# Editing a nanobody against the YidP regulator

The starting design is a nanobody whose three binding loops (CDR1, CDR2 and CDR3) sit across helices and adjoining loops of YidP, a bacterial helix-turn-helix transcriptional regulator. All structures and outcomes here are computed, so experiments might show different effects on binding.

Target sequence: MIYKSIADRLRLRLNSADFAIGSPLPGEKKLAEEFGVARMTIRKAIDLLVDWGLVVRRHGSGTYVARKDVHHENQQSDRPGGSAAQAG

Starting design: EVQLVESGGGLVQPGGSLRLSCAASGFTFSVYAMSWVRQAPGKGLEWIGRIAILGPTKYNPSLESLVTISRDNSKNTLYLQMNSLRAEDTATYYCARLSEDYHDDPIEDLGYWGQGTTVTVSS

Predicted complex (target, then binder):
């Protein structure tokens, strides 16, 4: 699925020195242009990052880095309903 | 640190072709869109185009017929192919990467720049 690939690439980017916890992500329109995909595809990718606990959406304000040290794996517990992480 | 190093510039005759390269380091190249910009002597910056992370390109309409942007993520390299060159294409050519702070202007959004490579088109 293309939006999972986009989410994986964004995760790599968000773990870089360019982002700290609390940093805003680029807007969905700009990310769509950067990736060369439809905005809905970016929205789905960001939804995965939210599910993984890596970003949070703030209505009317954008999307922000919530955590940087989580690797995406089949046993990752940052998803809704399955949390070993007490998400800080 | 982000580093971008252009190469491949030089003297070329009118009607000729040239391929410029930009070697990238200090960041994960494959997860950023990349752009080319040029500046003719004594002129302002002119945006050439951008290649998206997944491959689609977008060009300045005035240059679209003359240029092709490509990338090779395995080599961390961005390319600019230029054809049918004319004297007005004489410029310093820069590769650039977006900053994370966007401004809805294809040049103002660029936060990381190479030093440029000079192309001279002359008879």
């Amino acid at each position: 699925m293309i939006y999972k690939s986009i989410a994986d690439r964004l995760r790599l980017r968000l773990n870089s020195a360019d982002f700290a916890i609390g940093s805003p992500l680029p807007g969905e329109k700009k990310l769509a242009e950067e990736f060369g995909v439809a905005r809905m595809t970016i929205r789905k990718a960001i939804d995965l990052l939210v599910d993984w606990g890596l970003v949070v959406r703030r209505h009317g304000s954008g999307t922000y880095v919530a955590r940087k040290d989580v690797h995406h794996e089949n046993q990752q517990s940052d998803r809704p309903g399955g949390s070993a992480a007490q998400a800080g | 640190e982000v580093q971008l190093v252009e190469s491949g510039g030089g003297l070329v005759q009118p009607g000729g072709s040239l391929r410029l390269s930009c070697a990238a380091s200090g960041f994960t190249f494959s997860v950023y869109a990349m752009s080319w910009v040029r500046q003719a002597p004594g002129k302002g910056l002119e945006w050439i185009g951008r290649i998206a992370i997944l491959g689609p390109t977008k060009y300045n309409p005035s240059l679209e017929s003359l240029v092709t942007i490509s990338r090779d993520n395995s080599k961390n390299t961005l390319y600019l192919q230029m054809n049918s060159l004319r004297a007005e294409d004489t410029a310093t050519y820069y590769c650039a990467r977006l900053s994370e702070d966007y401004h809805d202007d294809p040049i103002e959004d660029l936060g990381y720049w190479g030093q440029g490579t000079t192309v001279t088109v002359s008879s």

Numbering runs sequentially along each chain, with no antibody scheme. CDR1 lies against target Arg9, Arg13 and Glu34. CDR2 covers target Ile2, Ile6 and Phe35 and pairs with the backbone of Glu34 and Phe35. CDR3 forms salt bridges with target Arg13, Asp18 and Lys30. Each variant is made from, and compared with, the best design so far, called the incumbent.

## R97N and D109G

Binder Arg97 and Asp109 form salt bridges with target Asp18 and Lys30, respectively. What happens when they become asparagine and glycine?

Result: The variant is predicted to bind worse and is dropped. It has no reliable placement on the target. Losing both charge pairs is a likely cause, though their shares cannot be separated.

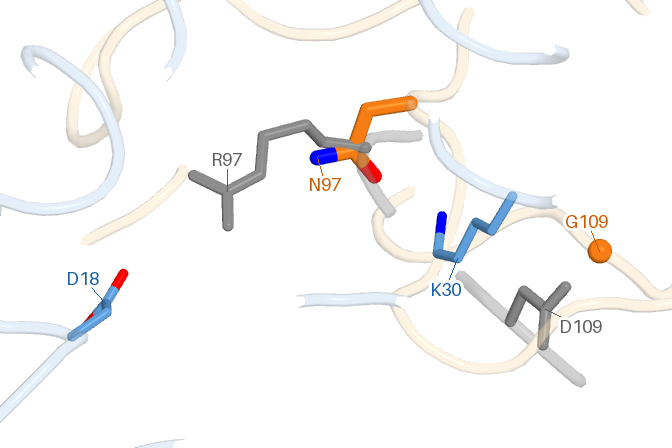
R97N and D109G are shown with old side chains in gray, new ones in orange, and target Asp18 and Lys30 in blue. Only one of the repeated predictions is pictured each time, with dashes for its possible hydrogen bonds; the description keeps to bonds found in a majority of the models.

## Y32D and L54T

Binder Tyr32 rests on target Arg13 and hydrogen-bonds to Asp18, while binder Leu54 covers target Ile2, Ile6 and Phe35. How do aspartate at 32 and threonine at 54 fare?

Result: The modelled interface deteriorates sharply, leaving no dependable pose. Aspartate may repel target Asp18, and threonine offers the hydrophobic patch less surface.

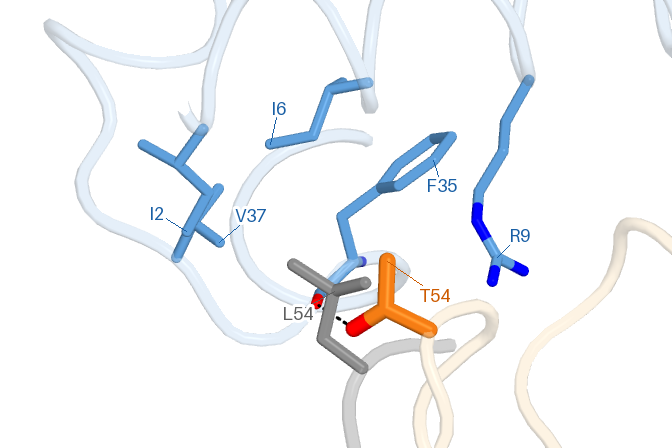
L54T appears beside target Ile2, Ile6 and Phe35.

## Y102R

In CDR3, Tyr102 leans on target Lys30. What does arginine do in its place?

Result: The edit is predicted to be beneficial and is carried forward. Arg102 has no lasting target contact, but binder Arg50 gains a hydrogen bond to the backbone of target Glu33. The benefit may be indirect, through a shift in how the nanobody sits.

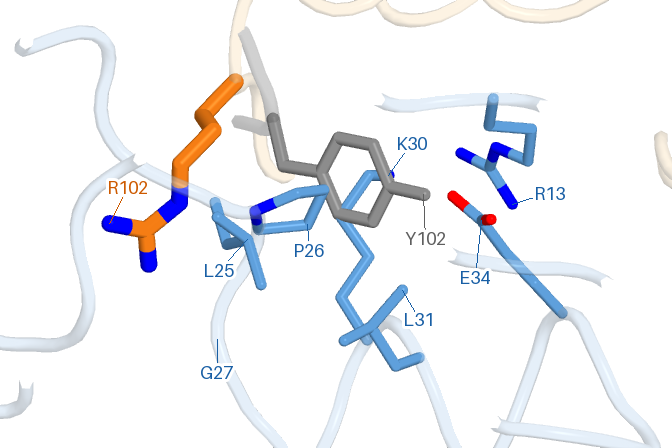
Y102R is drawn with target Pro26, Lys30 and Glu34.

## R97W and L98N

Binder Arg97 pairs with target Asp18, and binder Leu98 lies against target Glu34. What follows from tryptophan at 97 and asparagine at 98?

Result: Predicted binding is far worse, and the incumbent stays. No clear binding arrangement emerges. Tryptophan cannot keep the salt bridge and may crowd the base of CDR3, although the asparagine could also contribute.

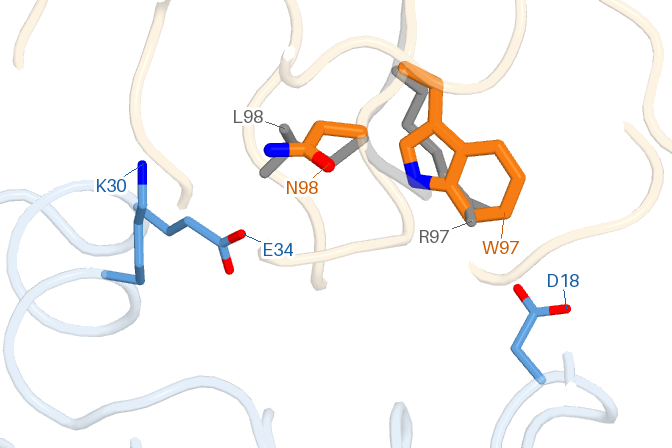
R97W and L98N are shown near target Asp18, Lys30 and Glu34.

## R102L

Binder Arg102 has no steady partner on the target. How does leucine compare?

Result: The modelled interface deteriorates, so arginine remains. Leu102 only grazes target Lys30. A hydrophobic side chain may be poorly suited to a position that offers so little burial.

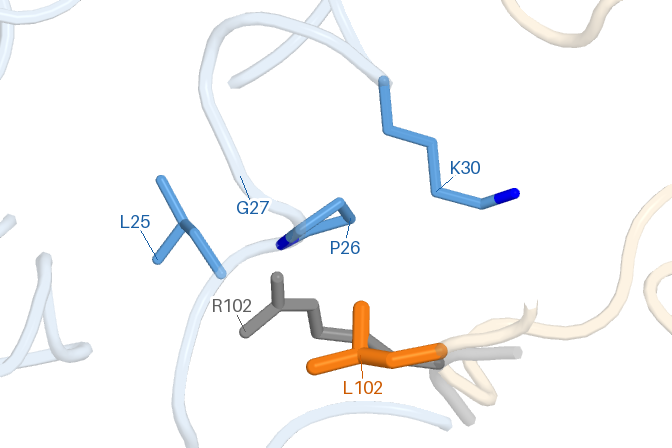
R102L appears with target Leu25, Pro26 and Lys30.

## Y32Q

The incumbent's Tyr32 lies against target Arg13. What if it becomes glutamine?

Result: This variant is predicted to bind worse. Gln32 makes only glancing contact with target Arg13, and binder Arg50 loses its hydrogen bond to target Glu33. A flat aromatic ring probably supports the target arginine better than a flexible amide does.

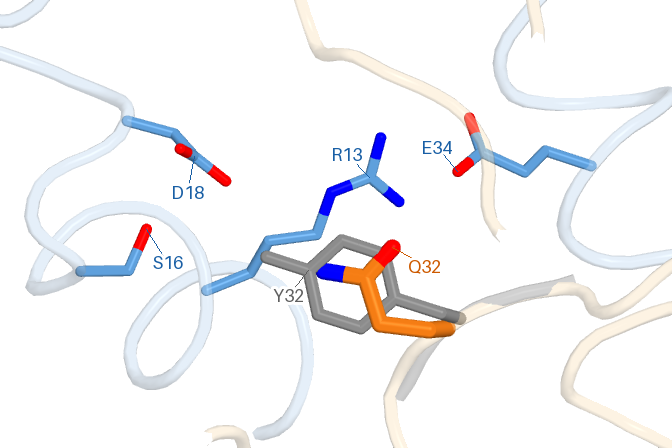
Y32Q is seen alongside target Arg13, Ser16 and Asp18.

## P56A and R102Y

Binder Pro56 touches target Gly36, while binder Arg102 holds no steady contact. What comes of alanine at 56 with tyrosine restored at 102?

Result: The pair is predicted to be deleterious. Tyr102 hydrogen-bonds to target Arg13 and Glu34 and touches Pro26 and Lys30, but Ala56 loses contact. The hydrogen bonds from binder Arg50 and Leu54 to the target backbone also disappear. Losses around CDR2 plausibly outweigh the new CDR3 contacts.

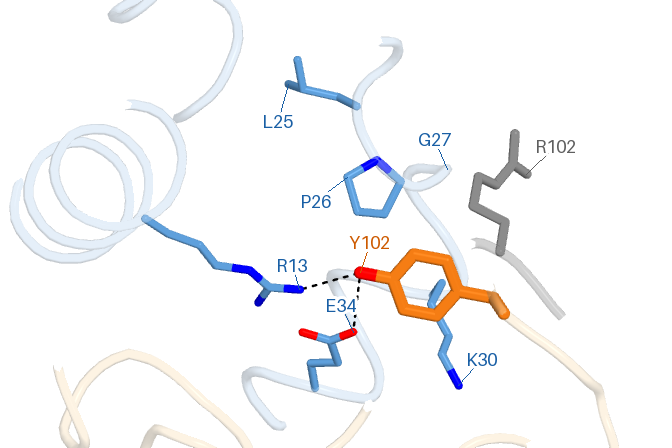
R102Y is shown among target Arg13, Pro26, Lys30 and Glu34.

## Y112A

Binder Tyr112 hydrogen-bonds to target Asp18 in the starting design but has no persistent contact in the incumbent. What does trimming it to alanine do?

Result: The modelled interface deteriorates, and tyrosine is kept. Ala112 makes no steady contact either, so the contacts do not explain the outcome.

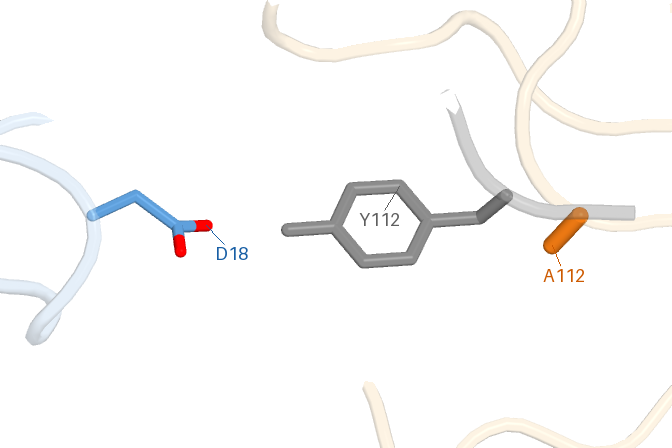
Y112A is drawn with target Asp18.

## A33Y

In CDR1, Ala33 sits against target Glu34. How does tyrosine fare there?

Result: The edit is predicted to be strongly deleterious, and the nanobody's position becomes uncertain. Alanine already reaches the target with a single methyl group, so there is probably no room for a ring.

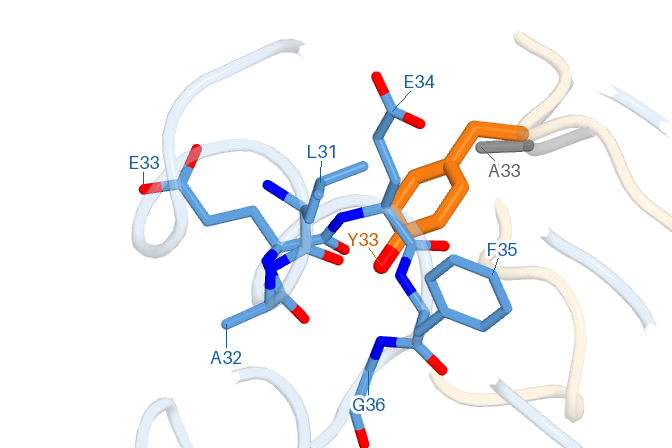
A33Y, laid onto the earlier design's pose, appears by target Glu33, Glu34 and Phe35.

## A33R and L54Q

Binder Ala33 meets target Glu34, and binder Leu54 contacts target Ile2, Ile6, Arg9 and Phe35. What happens with arginine at 33 and glutamine at 54?

Result: The variant is predicted to bind far worse and cannot be placed reliably. Arginine could in principle pair with target Glu34, but its bulk may prevent that, while glutamine brings a polar group to a largely hydrophobic patch. Either edit could be responsible.

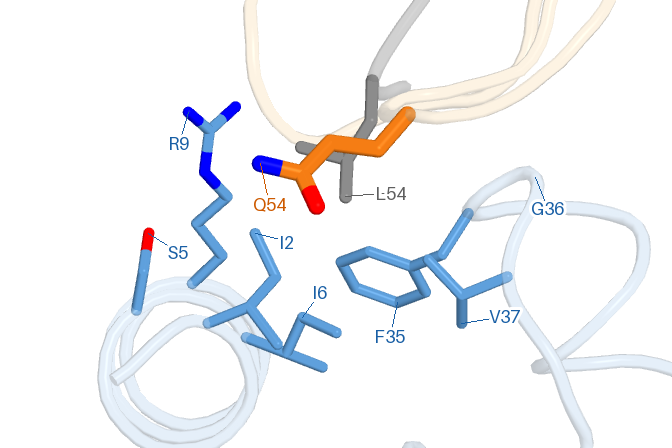
L54Q, laid onto the earlier design's pose, is shown with target Ile2, Ile6, Arg9 and Phe35.

## I53F

Binder Ile53 nestles against target Arg9, Glu34 and Phe35, sharing a backbone hydrogen bond with Glu34. What is the effect of phenylalanine?

Result: The modelled interface deteriorates greatly, with no trustworthy pose. Both residues are hydrophobic, so shape is the likelier problem: the larger ring may push the paired backbones apart.

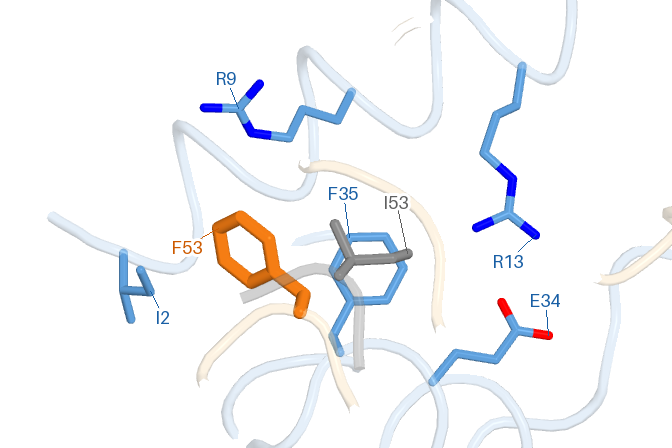
I53F is seen with target Arg9, Glu34 and Phe35.

## E100D

Binder Glu100 forms a salt bridge with target Arg13 and touches Phe19 and the like-charged Asp18. How does the shorter aspartate compare?

Result: It is predicted to bind worse. Asp100 keeps the salt bridge and the contact with target Phe19, and binder Asp101 gains a backbone hydrogen bond to target Lys30. Packing against target Asp18 is lost while the charges stay close, which may leave the repulsion less well compensated.

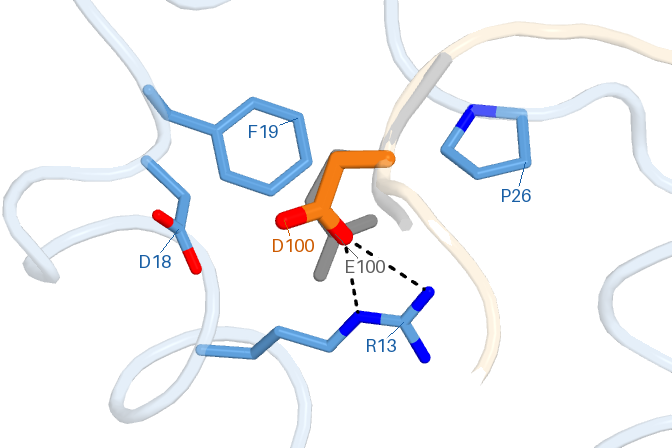
E100D appears next to target Arg13, Asp18 and Phe19.

## A52Y

In CDR2, Ala52 touches target Phe35. What does a tyrosine do here?

Result: The edit is predicted to be deleterious and is not kept. The variant has no well-defined pose, perhaps because the long, rigid side chain cannot fit beside target Phe35.

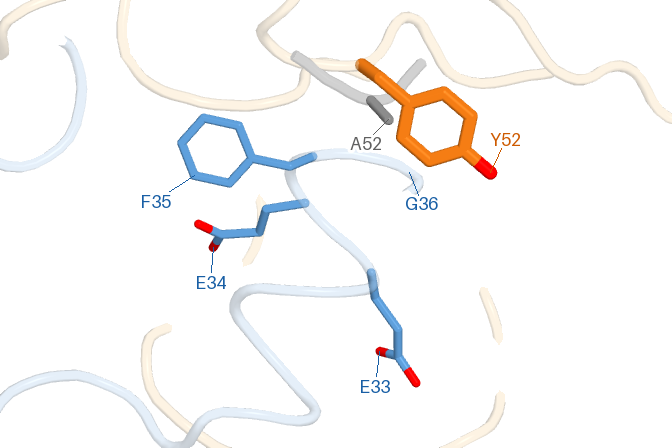
A52Y is drawn with target Glu34, Phe35 and Gly36.

## P56N

Binder Pro56 rests on target Gly36. What changes with asparagine?

Result: The modelled interface deteriorates. Asn56 still touches target Gly36, but binder Leu54 loses contact with target Ile6. Proline's constrained backbone may help hold CDR2 against the hydrophobic patch.

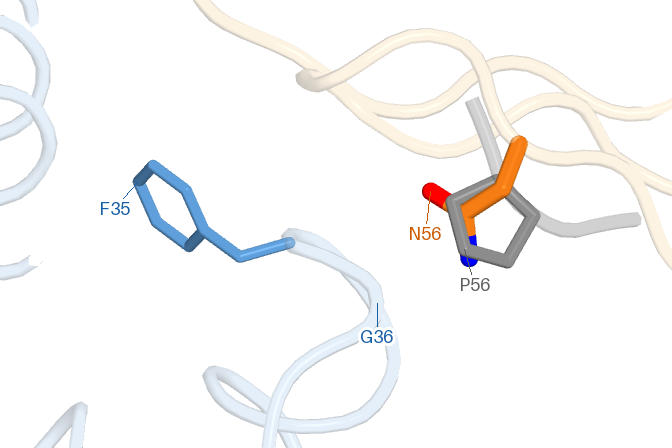
P56N is shown beside target Phe35 and Gly36.

## L98P

Binder Leu98 lies against target Glu34 near the start of CDR3. How does proline fare?

Result: The variant is predicted to bind better and becomes the incumbent. Pro98 keeps the contact, binder Lys58 gains a salt bridge with target Glu33, and binder Ser99 gains a backbone hydrogen bond to target Lys30. Against that, binder Ser30 loses its backbone bond to target Arg9, and binder Asp109 comes near the like-charged target Glu34. Proline may favor a loop shape worth those costs.

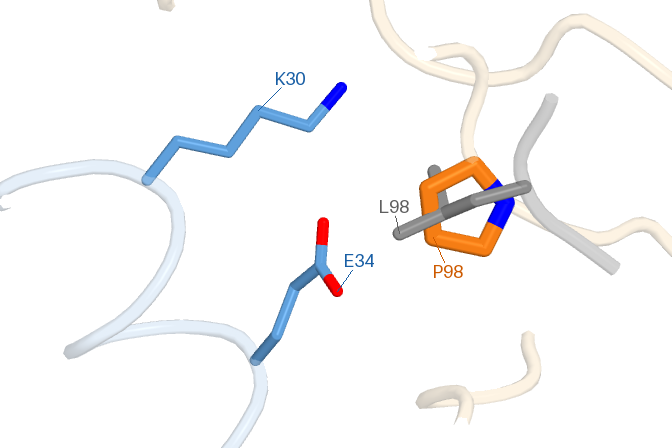
L98P appears with target Lys30 and Glu34.

## Y32L and D109N

Binder Tyr32 supports target Arg13, while binder Asp109 pairs with target Lys30, close to Glu34. What results from leucine at 32 and asparagine at 109?

Result: Together they are predicted to be highly deleterious, and no convincing pose remains. Asparagine should ease repulsion from target Glu34, but giving up both a salt bridge and an aromatic ring probably costs more.

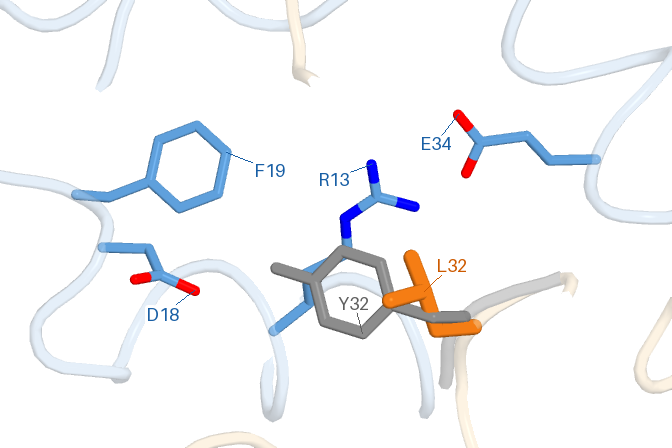
Y32L, laid onto the earlier design's pose, is seen with target Arg13, Asp18 and Phe19.

## L54T

Binder Leu54 contacts target Ile2, Ile6, Arg9 and Phe35 and bonds to the backbone of Phe35. What does threonine do on its own?

Result: Predicted binding is worse, so leucine stays. Thr54 keeps its contacts with target Phe35 and adds a hydrogen bond to that residue's backbone, but no longer reaches target Ile2, Ile6 or Arg9. The extra bond apparently cannot replace the lost packing.

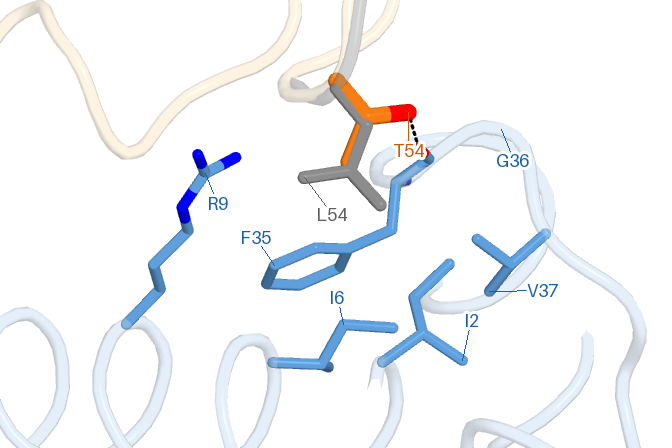
L54T is drawn among target Ile2, Ile6, Arg9 and Phe35.

## A52L and S99G

Binder Ala52 touches target Phe35, and the backbone of binder Ser99 hydrogen-bonds to target Lys30. What happens with leucine at 52 and glycine at 99?

Result: The modelled interface improves, and both edits are kept. Leu52 reaches target Glu34 as well as Phe35, while Gly99 preserves the backbone bond. Binder Ile53 gains a backbone hydrogen bond to target Arg9, and binder Arg102 meets target Lys29 despite their like charges. Binder Arg50 loses a salt bridge with target Glu33, and binder Leu54 loses its contact with target Ile6 and its backbone bond to Phe35. Leucine may fill space more adaptably than tyrosine, and glycine may relax CDR3, but neither edit is tested alone.

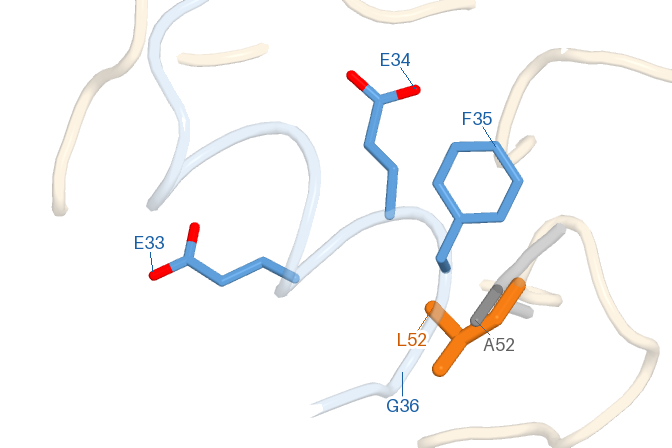
A52L is shown with target Glu33, Glu34 and Phe35.

## The overall best design

The best design carries A52L, L98P, S99G and Y102R. It is predicted to bind far better than the starting design, with a confidently modelled interface in which binder Arg102 now forms a salt bridge with target Glu33.

Final sequence: EVQLVESGGGLVQPGGSLRLSCAASGFTFSVYAMSWVRQAPGKGLEWIGRILILGPTKYNPSLESLVTISRDNSKNTLYLQMNSLRAEDTATYYCARPGEDRHDDPIEDLGYWGQGTTVTVSS

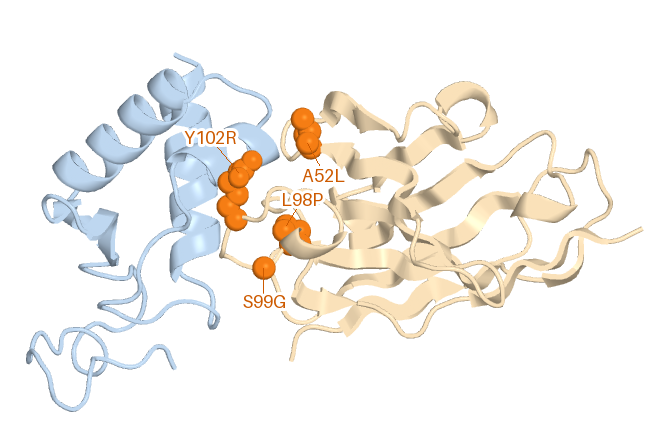
The whole final complex shows the target in pale blue, the binder in pale orange, and side chains that differ from the start as orange spheres.

## What does this target want from a binder?

The predictions favor a closely fitted hydrophobic surface around target Glu34 and Phe35. On the binder, that means a small alanine at 33, aliphatic side chains at 52, 53 and 54, and proline at 56. They also favor an aromatic residue at binder position 32 to lie against target Arg13.

In CDR3, the favored design matches the target's charges: binder Arg97, Glu100, Arg102 and Asp109 pair with target Asp18, Arg13, Glu33 and Lys30, respectively. Proline is preferred to leucine at binder position 98, with the backbone just beyond it bonding to target Lys30. The evidence for binder Arg97, Gly99, Asp109 and Leu52 is less direct, since it comes from paired edits.

The predictions argue against aromatic rings at binder positions 33, 52 and 53, polar replacements at 54, a shorter acid at 100, and tyrosine or leucine at 102. They also disfavor trimming binder Tyr112, even when it has no steady contact with the target.